Researcher: The target is a bacterial winged helix-turn-helix domain-containing protein: MMERKPPIVTGQCAEVLSLIRQHQPILSFVLTAEHAIPEAAARVHNLRAKGYNIVTTIHQTVVFRGVERHNVASYSLDTPAWPRPGFFESDREDANG

The starting design is a 63-residue minibinder: MPPDYYPELSESDRELLRKKRRKVRRMAAGIEDPEERVEVLVELLRAVAFREKLLVKRARAAQ

This is the structural model for those sequences.
């Protein structure tokens, strides 16, 4: 059985991953407005493409710094954080079912 | 929700924002999963709208 390890990530993908780990659930506008990552959602997509198990939750209403915001995305890592279930070919059958 | 018309923006700023919106739509269109595609599209367009508001705020401050 070949050992599997998370890929090395750099740049803003590494920054986004680190911020999710530290602050999850982290609101998308915190990434864009406070950490200057305007394409944070594209970074999240890239991380998912690399196998990270990032879950998006939509909050209908959030109050941030006295401002009400609607349909706000937050990001968190689910278990296992890497690889997400099914990442290594979705037809891989390791389970008893 | 409705398209915003900000007369304070220069035509070059307007064209920059149009270009960014087109790029965002093209990027999101490459995402196979429909739910992720919508998620990414919505969030990236919100980021462009945030930048537009900053540009407007700066233009109003400068006159």
């Amino acid at each position: 059985m070949m050992e599997r390890k998370p890929p090395i990530v750099t740049g803003q993908c590494a920054e986004v991953l680190s911020l999710i780990r530290q602050h999850q659930p982290i609101l998308s506008f915190v990434l864009t407005a406070e950490h200057a990552i305007p394409e944070a959602a594209a970074r999240v997509h890239n991380l998912r493409a690399k196998g990270y198990n990032i879950v998006t939750t939509i909050h209908q209403t959030v109050v941030f710094r006295g401002v009400e915001r609607h349909n706000v995305a937050s990001y968190s890592l689910d278990t296992p954080a890497w690889p997400r279930p099914g990442f290594f070919e979705s037809d891989r059958e390791d389970a008893n079912g | 929700m409705p398209p915003d018309y900000y007369p304070e923006l220069s035509e070059s700023d307007r064209e920059l924002l149009r270009k960014k919106r087109r790029k965002v739509r093209r990027m999101a269109a490459g995402i196979e999963d429909p739910e992720e595609r919508v998620e990414v599209l919505v969030e990236l367009l919100r980021a462009v709208a945030f930048r537009e508001k900053l540009l407007v705020k700066r233009a109003r401050a400068a006159q």

How does it sit?

Modeller: The structures are computed, and every effect reflects a prediction model's assessment of the interface, not a measurement. The binder's second helix supplies most contacts. Its Glu36 and Glu39 form salt bridges with target Arg48, Glu43 hydrogen-bonds to target Ser28, and Arg46 reaches a target strand. Val40, Leu44 and Phe50 cover target alanines. Met27 in the first helix meets target Ala42, and Ile31 in the connecting loop rests against target His45.

Researcher: What does Glu43Asn do to the binder?

Modeller: Predicted binding is far weaker. Glu43 bonds to target Ser28 while lying against Ala41 and Ala73; the variant cannot be placed reliably. Asparagine is shorter and neutral, so reach or charge may matter.

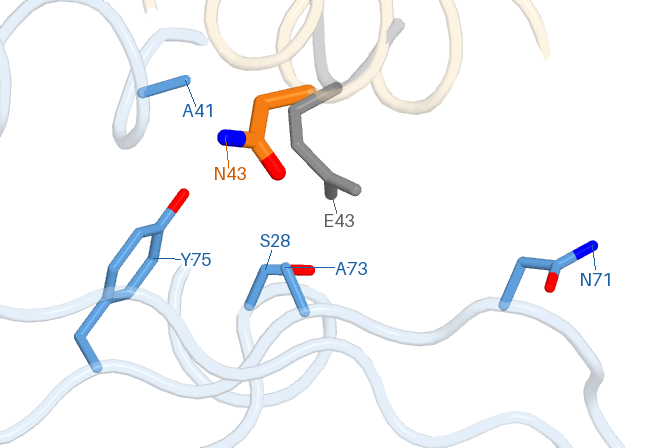
Glu43Asn is overlaid on the earlier pose near target Ser28, Ala41 and Ala73, with the old side chain gray, the new one orange and target residues blue. Only one of the repeated predictions is pictured each time, with dashes for its possible hydrogen bonds; only those that persist from model to model count as bonds in the text.

Researcher: And Glu39His/Glu43Asp?

Modeller: A large predicted loss, with no dependable pose. Histidine probably gives up binder Glu39's salt bridge to target Arg48, while aspartate keeps its charge but may fall short of target Ser28. Their effects cannot be separated.

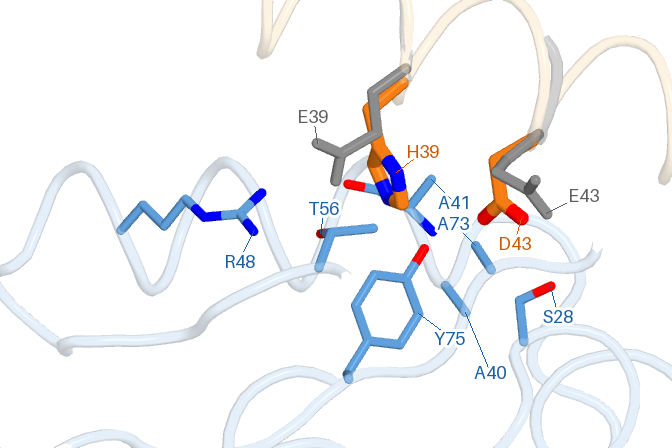
Glu39His/Glu43Asp is overlaid on the earlier pose near target Ser28, Arg48 and Thr56.

Researcher: How about Glu43Leu?

Modeller: Predicted affinity falls steeply, and the placement is uncertain. Leucine could suit target Ala41 and Ala73, but its side chain cannot hydrogen-bond to Ser28, suggesting that nonpolar contact is insufficient here.

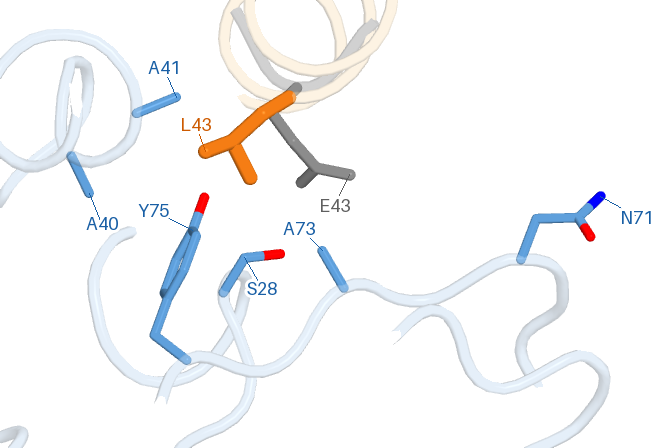
Glu43Leu is overlaid on the earlier pose near target Ser28, Ala41 and Ala73.

Researcher: What happens with Met27Lys/Arg46His?

Modeller: The pair is predicted to weaken binding greatly, leaving no trustworthy pose. Lysine brings charge to a nonpolar contact with target Ala42. Histidine may be too short for Arg46's hydrogen bonds to the backbone of target His70 and Asn71. Either could be responsible.

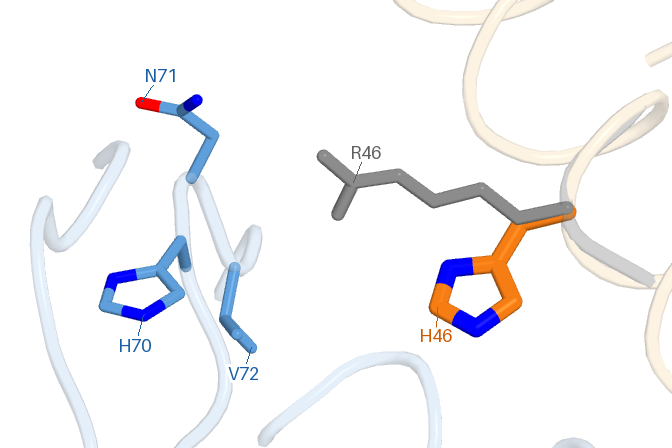
Arg46His is overlaid on the earlier pose near target His70, Asn71 and Val72.

Researcher: And binder Glu39Tyr?

Modeller: Predicted binding is reduced. Glutamate's links to target Arg48 and Thr56 give way to a hydrogen bond with Ser28 and contacts with Ile58, Asn71, Val72 and Ala73. The binder shifts: its Lys20 pairs with target Glu39, but its Ile31 and Glu36 leave target His45. The new contacts apparently do not repay those lost.

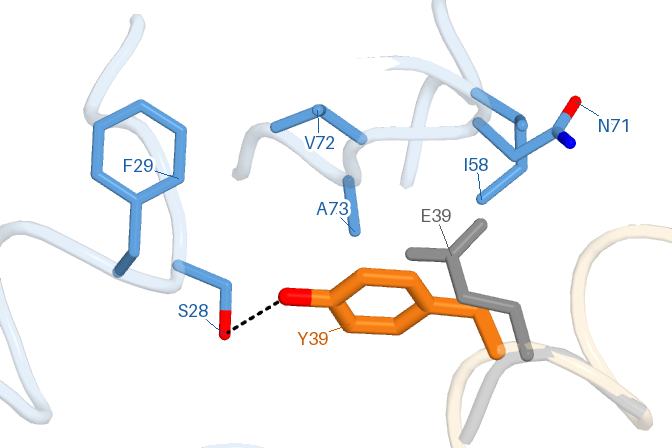
Glu39Tyr is shown near target Ser28, Ile58 and Asn71, with the old binder overlaid on the new pose.

Researcher: What about Met1Asn/Lys23Arg?

Modeller: Predicted binding is stronger, and this becomes the running best. Position 1 has no lasting target contact before or after. In the first helix, Lys23 has none either, whereas Arg23 forms a salt bridge with target loop residue Glu39, despite the target's positive Arg43 nearby. That bridge plausibly explains the gain, though neither mutation is tested alone.

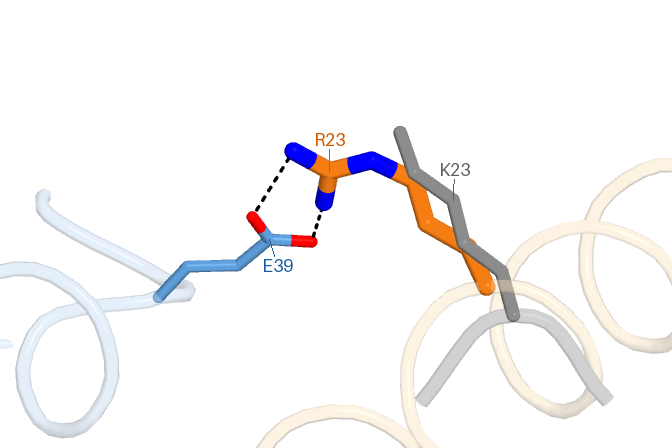
Lys23Arg is shown beside target Glu39.

Researcher: With both carried forward, what does Ile31His/Glu36Leu do?

Modeller: Predicted affinity drops sharply, and the pose is unresolved. Both original residues touch target His45, and Glu36 also hydrogen-bonds to it and pairs with target Arg48. Leucine can make neither polar interaction, although histidine at 31 may contribute too.

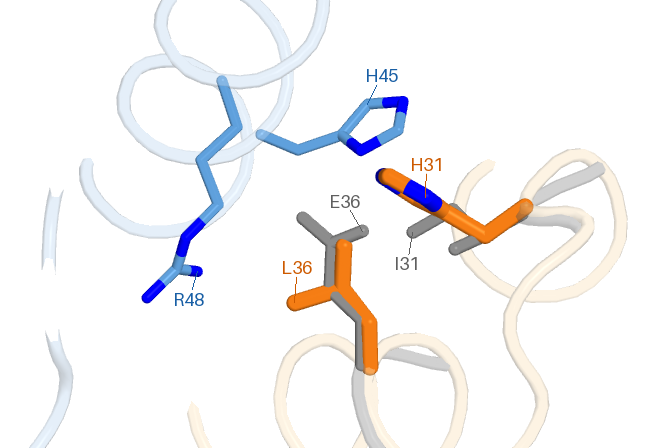
Ile31His/Glu36Leu is overlaid on the earlier pose near target His45 and Arg48.

Researcher: And Glu36Gln/Leu44Trp?

Modeller: Predicted binding is much weaker, without a reliable placement. Glutamine removes the charge facing target Arg48, and tryptophan may be too bulky where Leu44 fits against target Glu39, Ala41 and Ala42.

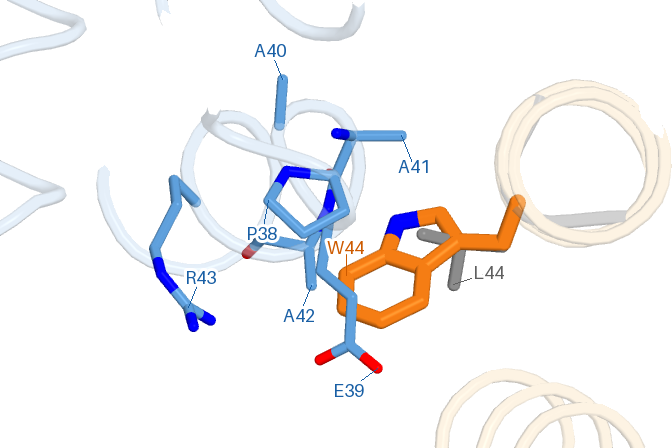
Leu44Trp is overlaid on the earlier pose near target Glu39, Ala41 and Ala42.

Researcher: What does Glu36Arg give?

Modeller: A large predicted loss. No pose is dependable, but reversing the charge would presumably turn attraction to target Arg48 into repulsion and disturb the hydrogen bond to His45.

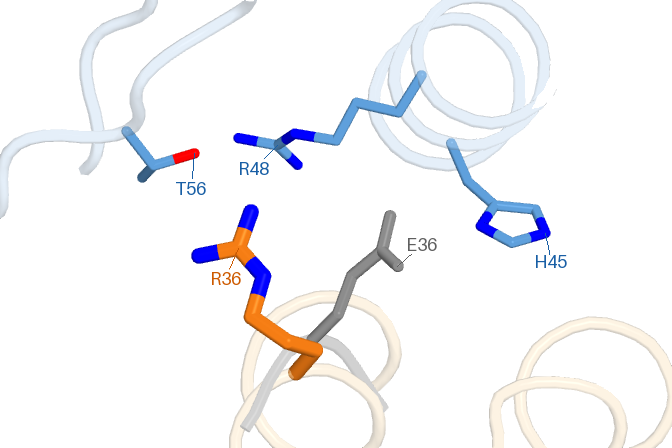
Glu36Arg is overlaid on the earlier pose near target His45, Arg48 and Thr56.

Researcher: How does binder Glu39Thr fare?

Modeller: Predicted binding is greatly reduced, and the variant's position is uncertain. Glutamate spans target Arg48 and Thr56 with a salt bridge and a hydrogen bond. Short, neutral threonine probably cannot replace that arrangement.

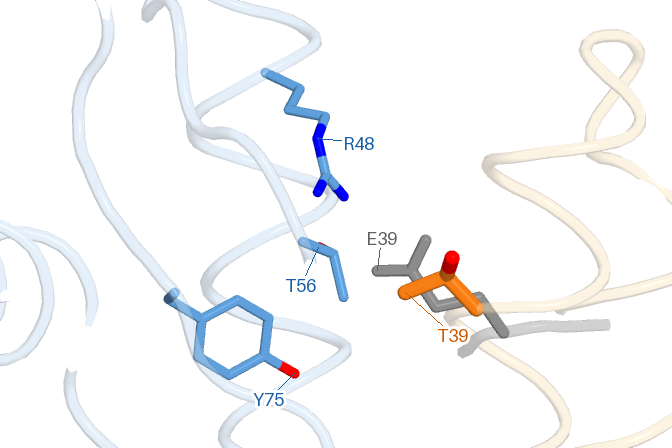
Glu39Thr is shown near target Arg48, Thr56 and Tyr75.

Researcher: And Met27Ile?

Modeller: Predicted affinity rises substantially, making this the running best. Methionine lies against target Ala42, while isoleucine only grazes target Glu39 and Ala42. Elsewhere, binder Ala47 gains contact with target Thr32, and binder Leu44 loses target Ala42. The compact side chain may let the helices settle differently, but the contacts do not explain so large a gain.

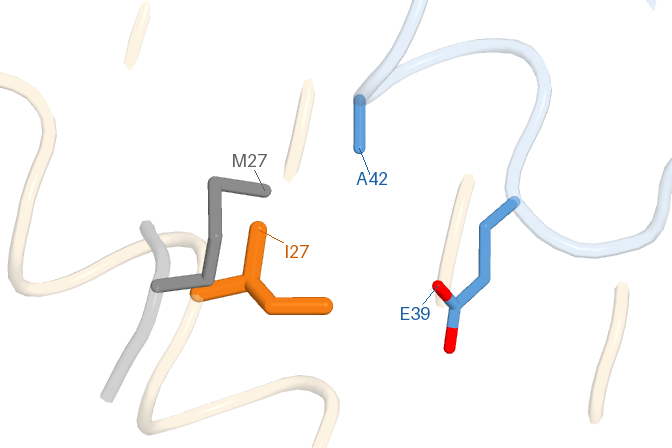
Met27Ile is shown beside target Glu39 and Ala42.

Researcher: Keeping Ile27, what about Ile31Asp/Arg46Asn?

Modeller: Predicted binding is far weaker, with no settled pose. Aspartate puts charge where Ile31 rests against target His45, and asparagine probably cannot reach the backbone of target His70 and Asn71 as arginine does. Each mutation's share is unknown.

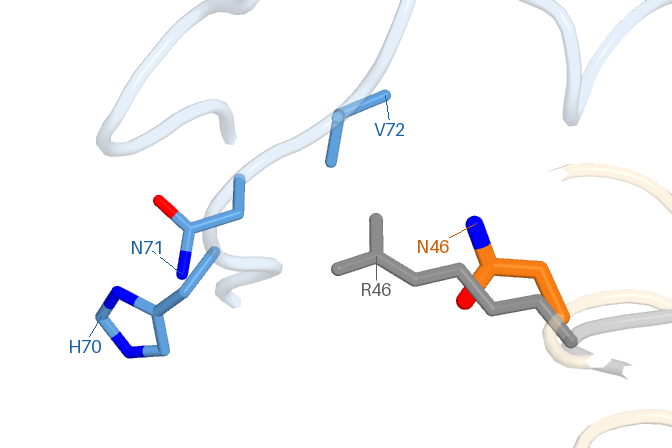
Arg46Asn is overlaid on the earlier pose near target His70, Asn71 and Val72.

Researcher: What does Glu36Gln do alone?

Modeller: It is predicted to weaken binding severely, and the placement becomes unreliable. Glutamine has similar length and could still hydrogen-bond to target His45, so the charge facing Arg48 appears important. This mutation could also account for the earlier Glu36Gln/Leu44Trp result, leaving tryptophan's effect open.

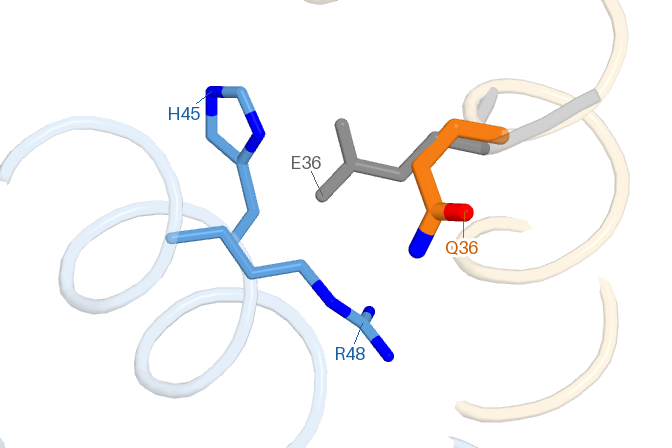
Glu36Gln is overlaid on the earlier pose near target His45 and Arg48.

Researcher: And Glu43Tyr?

Modeller: Predicted affinity falls a long way, with no convincing pose. Tyrosine can hydrogen-bond, but its neutral ring may fit poorly where glutamate meets target Ser28, Ala41 and Ala73.

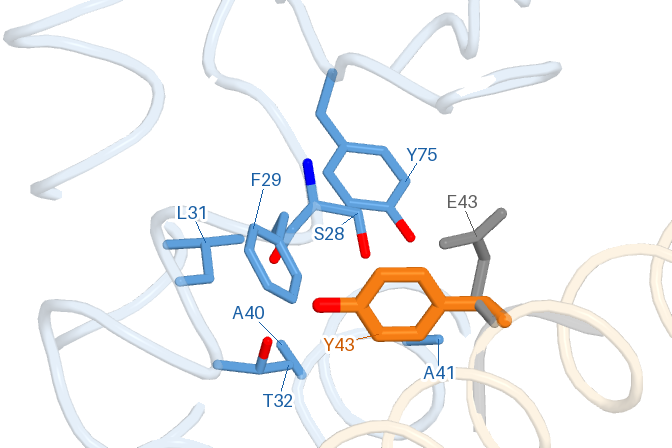
Glu43Tyr is overlaid on the earlier pose near target Ser28, Thr32 and Ala41.

Researcher: How about Arg23Ala/Glu36Ile?

Modeller: The predicted loss is large, and the binder cannot be positioned with confidence. The mutations remove the charges that pair with target Glu39 and Arg48, respectively. Other variants at 36 suggest isoleucine could suffice, so alanine's cost is unclear.

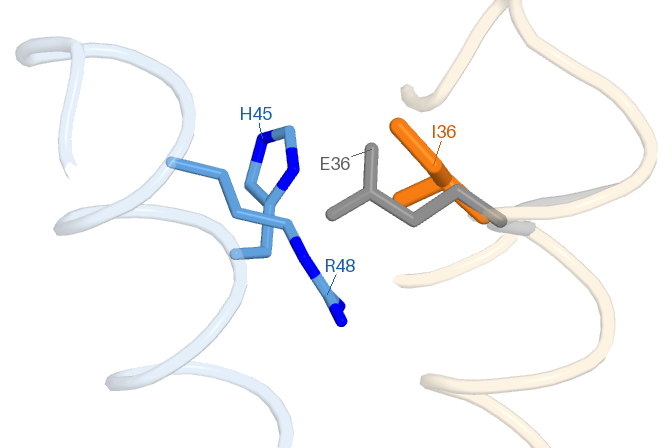
Glu36Ile is overlaid on the earlier pose near target His45 and Arg48.

Researcher: What happens with Arg23Tyr/Phe50Trp?

Modeller: Predicted binding is weaker. Tyr23 keeps contact with target Glu39 but loses the salt bridge. Phe50 sits against target Ala33, whereas tryptophan merely brushes Ala33 and Arg69. Binder Arg46 also stops nestling against target Asn71. Lost charge pairing and a looser fit may both contribute.

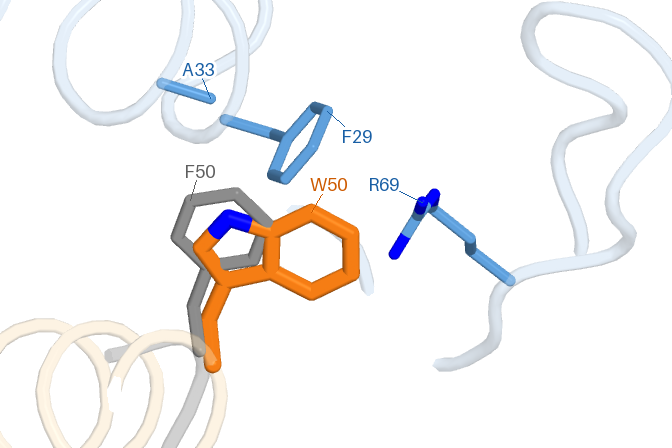
Phe50Trp is shown near target Phe29, Ala33 and Arg69.

Researcher: Which design is best overall?

Modeller: Met1Asn/Lys23Arg/Met27Ile, with a confidently modelled interface and far stronger predicted binding than the start: NPPDYYPELSESDRELLRKKRRRVRRIAAGIEDPEERVEVLVELLRAVAFREKLLVKRARAAQ

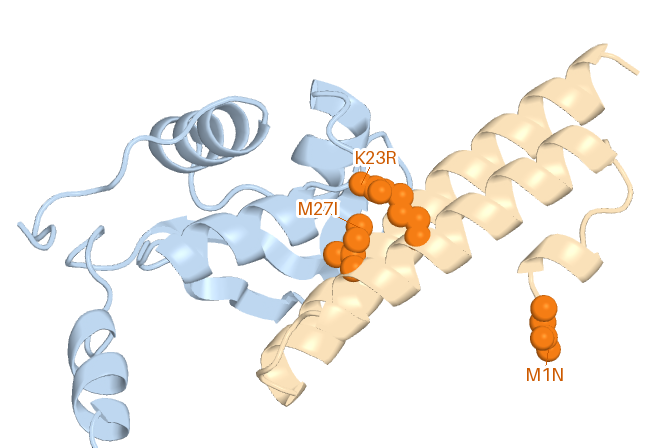
The final complex shows the target in pale blue and the binder in pale orange, with Asn1, Arg23 and Ile27 as orange spheres.

Researcher: What does this target want from a binder?

Modeller: The predictions favor glutamates along the binder's second helix: at 36 for target His45 and Arg48, at 39 for target Arg48 and Thr56, and at 43 for target Ser28. In the first helix, they favor isoleucine over methionine at 27, and probably arginine at 23, opposite target Glu39.

The best design also keeps Arg46 to reach the target's strand backbone, and nonpolar Ile31, Val40, Leu44, Ala47 and Phe50 to cover target His45, Ala41, Thr32 and Ala33. Those preferences are less certain, since none of these positions is changed alone.

Above all, the predictions argue against neutralizing, shortening or reversing the charge of the three glutamates, or replacing them with aromatic rings, even where a ring makes new contacts.